User: My target is ubiquitin-related modifier 1 homolog from Rhabditida, and my binder is a nanobody.

Target sequence: MGVLSLKLEFSGGAESLFDMQKEFDVQVPNDSGPLLISDLVRYININLIPDKSRSHLLVDKDGEGVRPGILVLVNDVDWEVLEGPKTVLEDGDTVSFISTLHGG

Starting nanobody: QLQLVESGGGLVQAGGSMRLSCAASGTLPIYAMGWHRQAPGKQRELVARILDELIRYDDSVKGRFTISRDNTKNTVYLQMNSLKVEDTAVYYCAALVLDPDGDYTSKPYWGQGTQVTVSS

Predicted structure:
Amino acid sequence: MGVLSLKLEFSGGAESLFDMQKEFDVQVPNDSGPLLISDLVRYININLIPDKSRSHLLVDKDGEGVRPGILVLVNDVDWEVLEGPKTVLEDGDTVSFISTLHGG
Amino acid sequence: QLQLVESGGGLVQAGGSMRLSCAASGTLPIYAMGWHRQAPGKQRELVARILDELIRYDDSVKGRFTISRDNTKNTVYLQMNSLKVEDTAVYYCAALVLDPDGDYTSKPYWGQGTQVTVSS
């Protein structure tokens, strides 16, 4: 059917998974209906993380969410204000993943 | 616990320049700062913001506006050049902080806004 053009941003340490590259312009397939953030997380895990042994630094056990302490923003809006992992993405969206957790 | 203090704004002729400043004070951890604007009858829209080292501009201002940040003062600036009548709007400083009551959710804080009027 088509693709969505998205801009991805990684910061707060999350960029370490991507050889310190903080920005990506990606074309993500949306052949099976609306593209959700969970679908994007799966895409990132499969296609963008070079060392899969380090995926847990961003991606949760299911491969469709993020580990605790990662902020997920869609156009600078926290996904918790939206539909979380089920938030529908649109063409041209910017999705940001920001590592913010420290041990307490 | 976060206060945003804006300065700048006013009346300028088309083709002119103006610089806006916004200083943040408080104890909340800020991870992004920037500017939005709202023209009469329109929704508030992003103009520019800095998140870490990542900068976004609205397409309508690229090449004309420059956002910068002084990390030692928690202050963000918007240099506006080659101003057009359609840039007329109330400009709001914005800061994104971690919500201390939430489960790692971010929360926007806004300044009071400053009017920028561009006359032909």

What is the site like?

Expert: The target's strands offer hydrophobic L71, L73 and I98, alongside charged E9, K22, D76 and D78. The nanobody meets them mainly through CDR2 and CDR3. Numbering is sequential along each chain, with no antibody scheme. All structures and binding effects here are computed predictions, not experimental measurements.

User: Taking the starting design as the reference, is binding worse or better with E53I?

Expert: Far worse, in the prediction. E53 in CDR2 forms a salt bridge with target K22, which isoleucine cannot do. That loss may matter here, but the mutant has no reliable modelled placement to check.

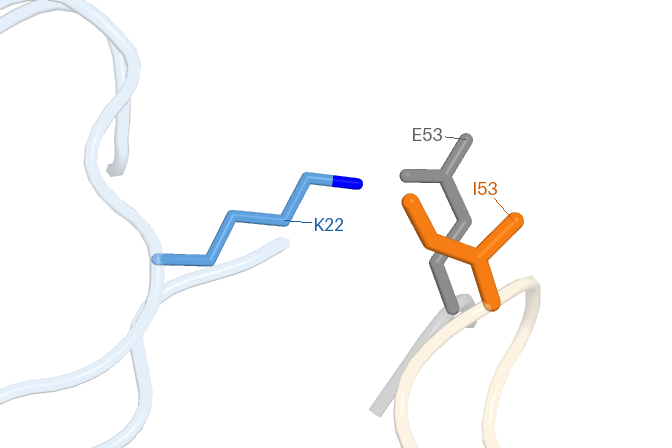
E53I overlaid on the reference pose near target K22, with the old side chain gray, the new one orange and target residues blue. In every panel, a dashed line is a polar contact in that particular model; some don't hold up in repeat predictions, and the text doesn't count them.

User: L96F: keep or toss, binding-wise?

Expert: Toss; predicted binding worsens sharply. L96 in CDR3 only grazes target D76. A rigid ring may not fit there, though the mutant's position is too uncertain to tell.

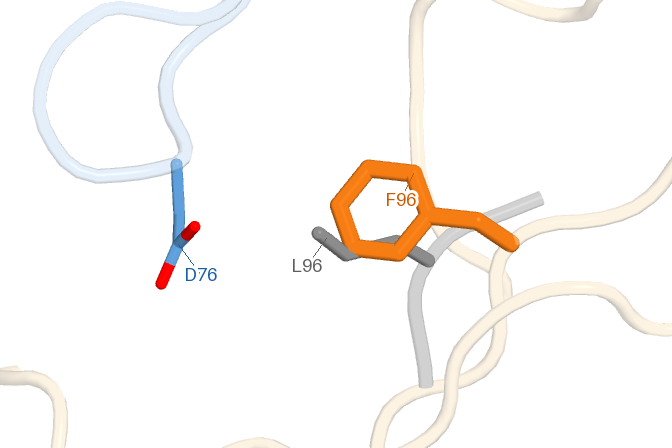
L96F beside target D76.

User: Would you keep the L51F mutant or drop it?

Expert: Drop it; binding is expected to suffer badly. L51 in CDR2 rests against target I98, and phenylalanine yields no convincing complex. Both are hydrophobic, so shape is the likely problem.

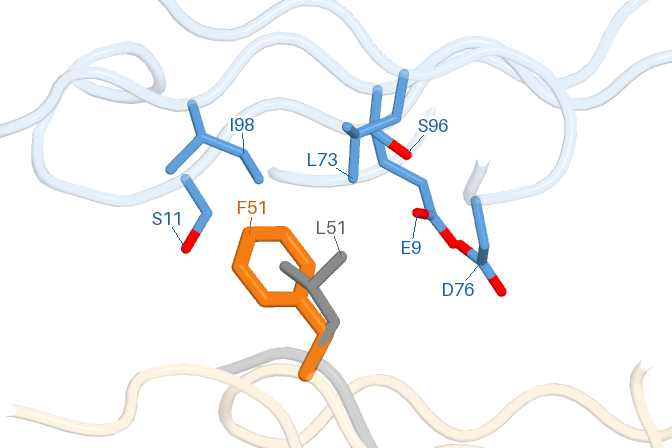
L51F with target E9, S11 and I98.

User: Is G102V+Y104H neutral as far as binding goes?

Expert: No, it is predicted to be beneficial, and becomes the reference. In CDR3, position 102 makes no lasting contact either way. Y104 only brushes target G69, L71 and D78, whereas H104 sits against P68 and G69 and hydrogen-bonds to the G69 backbone. Binder S106 loses its packing against D78. The smaller ring may suit this target loop, but neither substitution is tested alone.

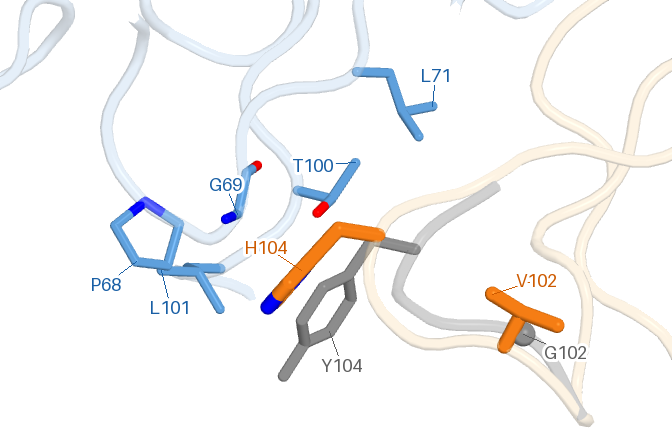
G102V+Y104H with target P68, G69 and L71.

User: Suppose L51D is introduced. What happens to binding?

Expert: It is predicted to weaken greatly, with no dependable arrangement of the pair. Aspartate would put a charge against hydrophobic target I98 and near acidic E9, both plausibly costly.

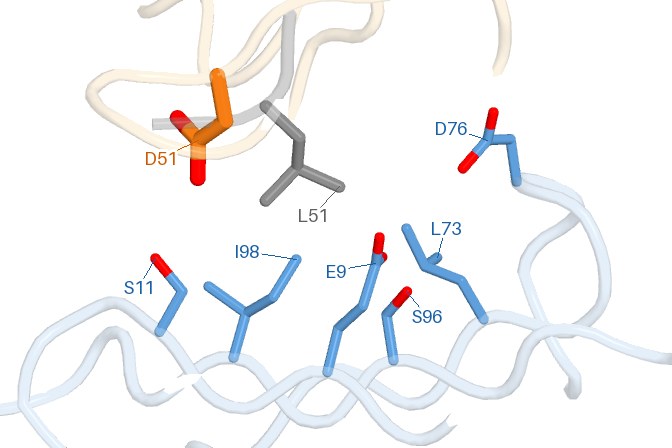
L51D overlaid on the reference pose near target E9, D76 and I98.

User: Is binding worse or better with L51V?

Expert: Much worse, as modelled, and the placement is again uncertain. Valine stays hydrophobic but is shorter and branches closer to the backbone, so it may fail to reach target I98.

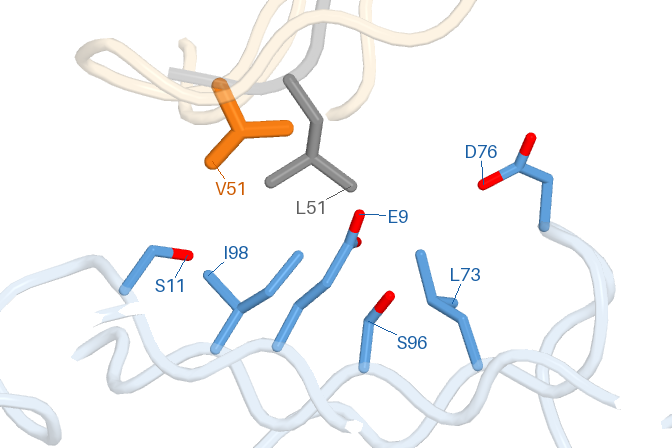
L51V with target L73, S96 and I98.

User: L51F+L54Q: keep or toss?

Expert: Toss; computed binding falls steeply, leaving no trustworthy pose. L54 in CDR2 lies against target E9, K22 and E23, and polar glutamine may pack less well. But L51F already does badly in the starting design, so the effect of L54Q is unclear.

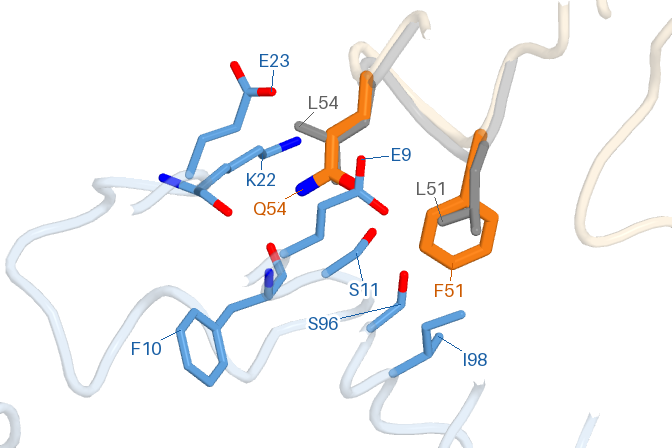
L51F+L54Q overlaid on the reference pose near target E9, K22, E23 and I98.

User: Would you keep L96H+T105R or drop it?

Expert: Drop it; predicted binding suffers heavily. These CDR3 positions keep their contacts, with 96 skimming target D76 and 105 against E80. Elsewhere, binder R56 loses its salt bridge to D76, and H104 loses its P68 packing and G69 hydrogen bond. The damage seems indirect and cannot be assigned to either substitution.

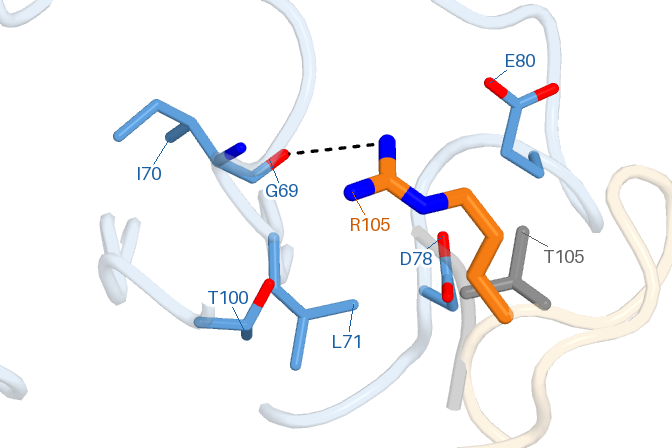
T105R with target D78 and E80.

User: Is P108Y a neutral change?

Expert: No, it improves predicted binding and joins the reference. P108 in CDR3 has no stable target contact, while tyrosine lies against target D76 and hydrogen-bonds to its backbone. Binder E53, R56 and L96 also gain packing against target K22, N75 and L73 respectively, although H104 loses its packing against G69. Tyrosine's reach probably supplies an extra anchor.

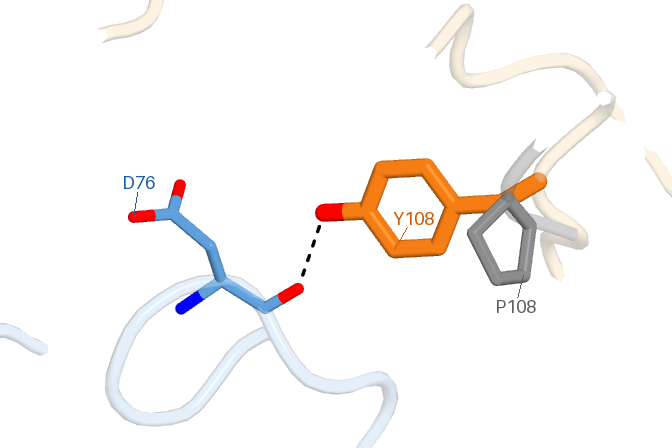
P108Y beside target D76.

User: Suppose E53D goes in. What happens?

Expert: Little change in binding is predicted, so the reference stays. The shorter aspartate gives up packing against target K22 but retains the salt bridge, which appears sufficient here.

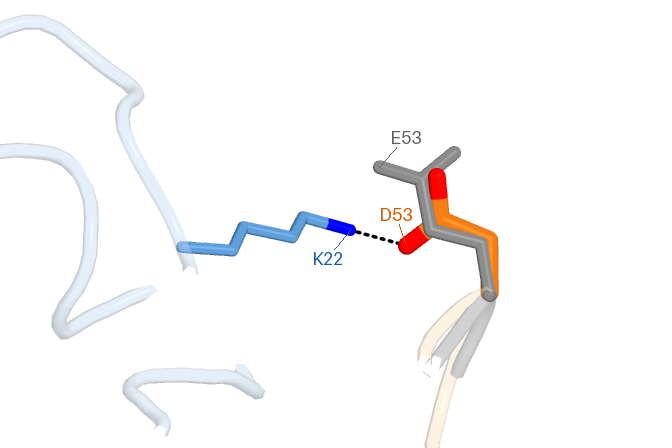
E53D beside target K22.

User: Is binding worse or better with S106Y?

Expert: Far worse, by prediction. S106 in CDR3 nestles against target L71 and hydrogen-bonds to D78 through both backbone and side chain. Tyrosine is probably too large to preserve that geometry, though no reliable complex emerges to confirm it.

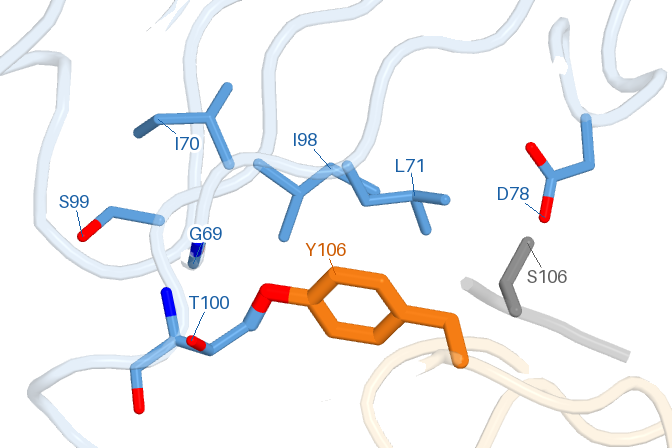
S106Y with target L71, D78 and I98.

User: E53D+R56L: keep or toss?

Expert: Toss; modelled binding worsens. D53 keeps both packing and the salt bridge with target K22. R56 in CDR2 contacts target N75 and T94 and pairs with the charge of D76, whereas leucine merely brushes D76. Since E53D alone is about neutral, losing the arginine is the likely cause.

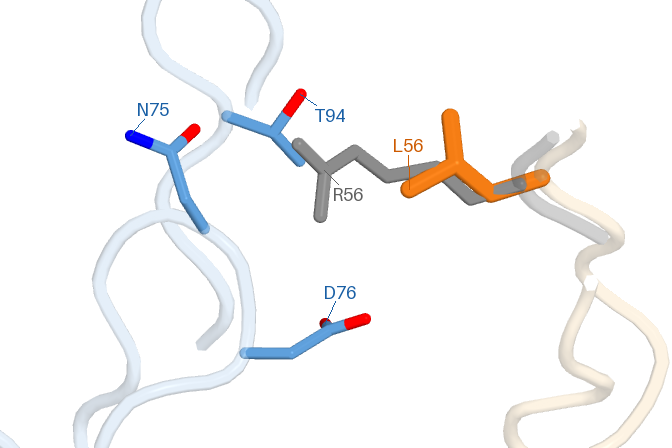
R56L with target N75, D76 and T94.

User: Would you keep A32I+E53I or drop it?

Expert: Keep it; predicted binding improves, making this the reference. A32 in CDR1 has no persistent contact, while I32 lightly touches target L73 and D76. I53 loses the salt bridge but still leans on target K22. Binder L51 gains packing against E9 and S11, and D52 gains a hydrogen bond to S11. In exchange, binder R56, T105 and Y108 lose packing against N75, E80 and D76 respectively.

E53I alone does very badly in the starting design, so its effect seems to depend on context. A32I, the CDR3 substitutions carried forward, or both may make the salt bridge dispensable.

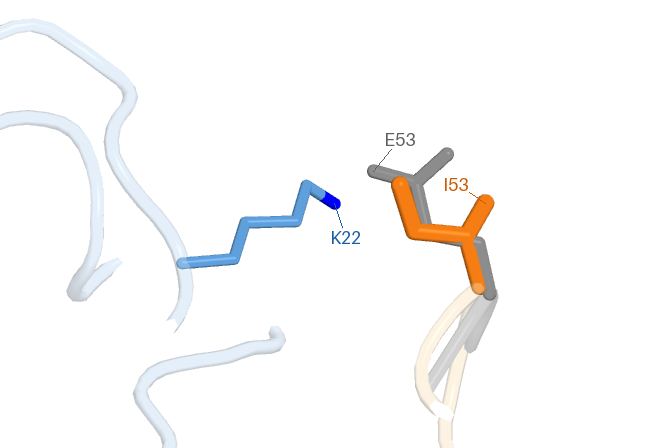
E53I beside target K22.

User: Is Y31T neutral for binding?

Expert: No, it is predicted to be detrimental. Y31 in CDR1 covers target I98 and T100, while threonine reaches only I98. Binder D52 also loses packing against K22. Binder I32 and T105 gain packing against D76 and E80, but that apparently fails to replace the ring's broad surface.

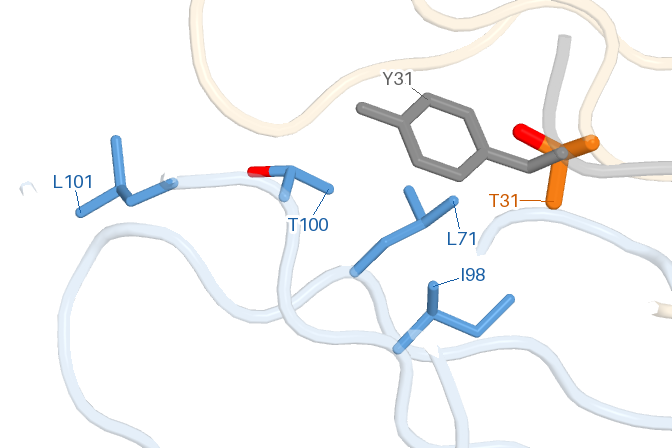
Y31T with target L71, I98 and T100.

User: Suppose Y31G+R49H is introduced. What happens to binding?

Expert: It is expected to weaken severely, with no credible docked structure. Glycine removes the ring over target I98 and T100. R49 in CDR2 forms salt bridges with target E9 and D76, which a shorter, mostly neutral histidine is unlikely to maintain. Either loss could contribute.

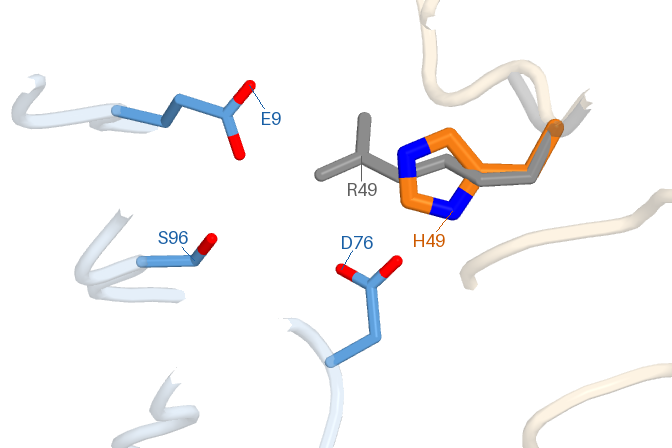
R49H overlaid on the reference pose near target E9, D76 and S96.

User: Is binding worse or better with Y31G+L54K?

Expert: Much worse in the prediction, and the nanobody cannot be placed with confidence. The Y31 ring is again missing, and lysine replaces the leucine lying against target E9, K22 and E23. It could pair with the acids or be repelled by K22, so its share of the loss is unknown.

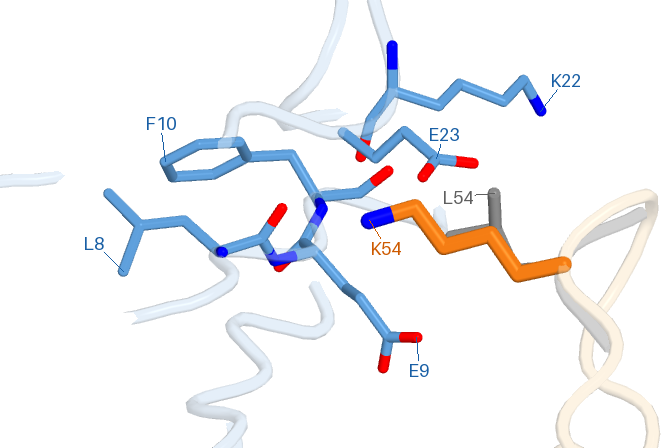
L54K overlaid on the reference pose near target E9, K22 and E23.

User: Which design is best overall?

Expert: The one carrying A32I+E53I+G102V+Y104H+P108Y. Its predicted binding is far better than the starting design's, and its interface is modelled with confidence.

Final sequence: QLQLVESGGGLVQAGGSMRLSCAASGTLPIYIMGWHRQAPGKQRELVARILDILIRYDDSVKGRFTISRDNTKNTVYLQMNSLKVEDTAVYYCAALVLDPDVDHTSKYYWGQGTQVTVSS

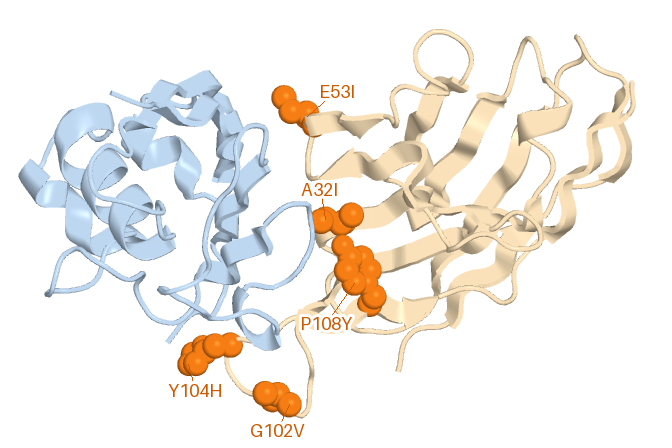
The whole final complex, with the target pale blue, the binder pale orange and side chains that differ from the start as orange spheres.

User: What does this target want from a binder?

Expert: The predictions favor closely fitted hydrophobic side chains alongside arginines that meet the target's acids. On the binder, that means leucine at 51 against target I98, a broad ring at 31 over I98 and T100, and L96 and L98 against L73 and L71. Binder R49 pairs with E9 and D76, and R56 with D76. Target K22 takes a salt bridge from binder D52 and packing from I53 and L54, although R49 and L54 are never changed alone.

In CDR3, the predictions favor a small hydrogen-bonding residue at 106 for target D78, tyrosine at 108 for the D76 backbone, and H104 near P68, introduced together with V102.

They argue against resizing or charging L51, putting large rings at 96 or 106, shrinking Y31 or removing the charge of R56. Isoleucine at 53 is favored only in the company of I32 and the CDR3 substitutions.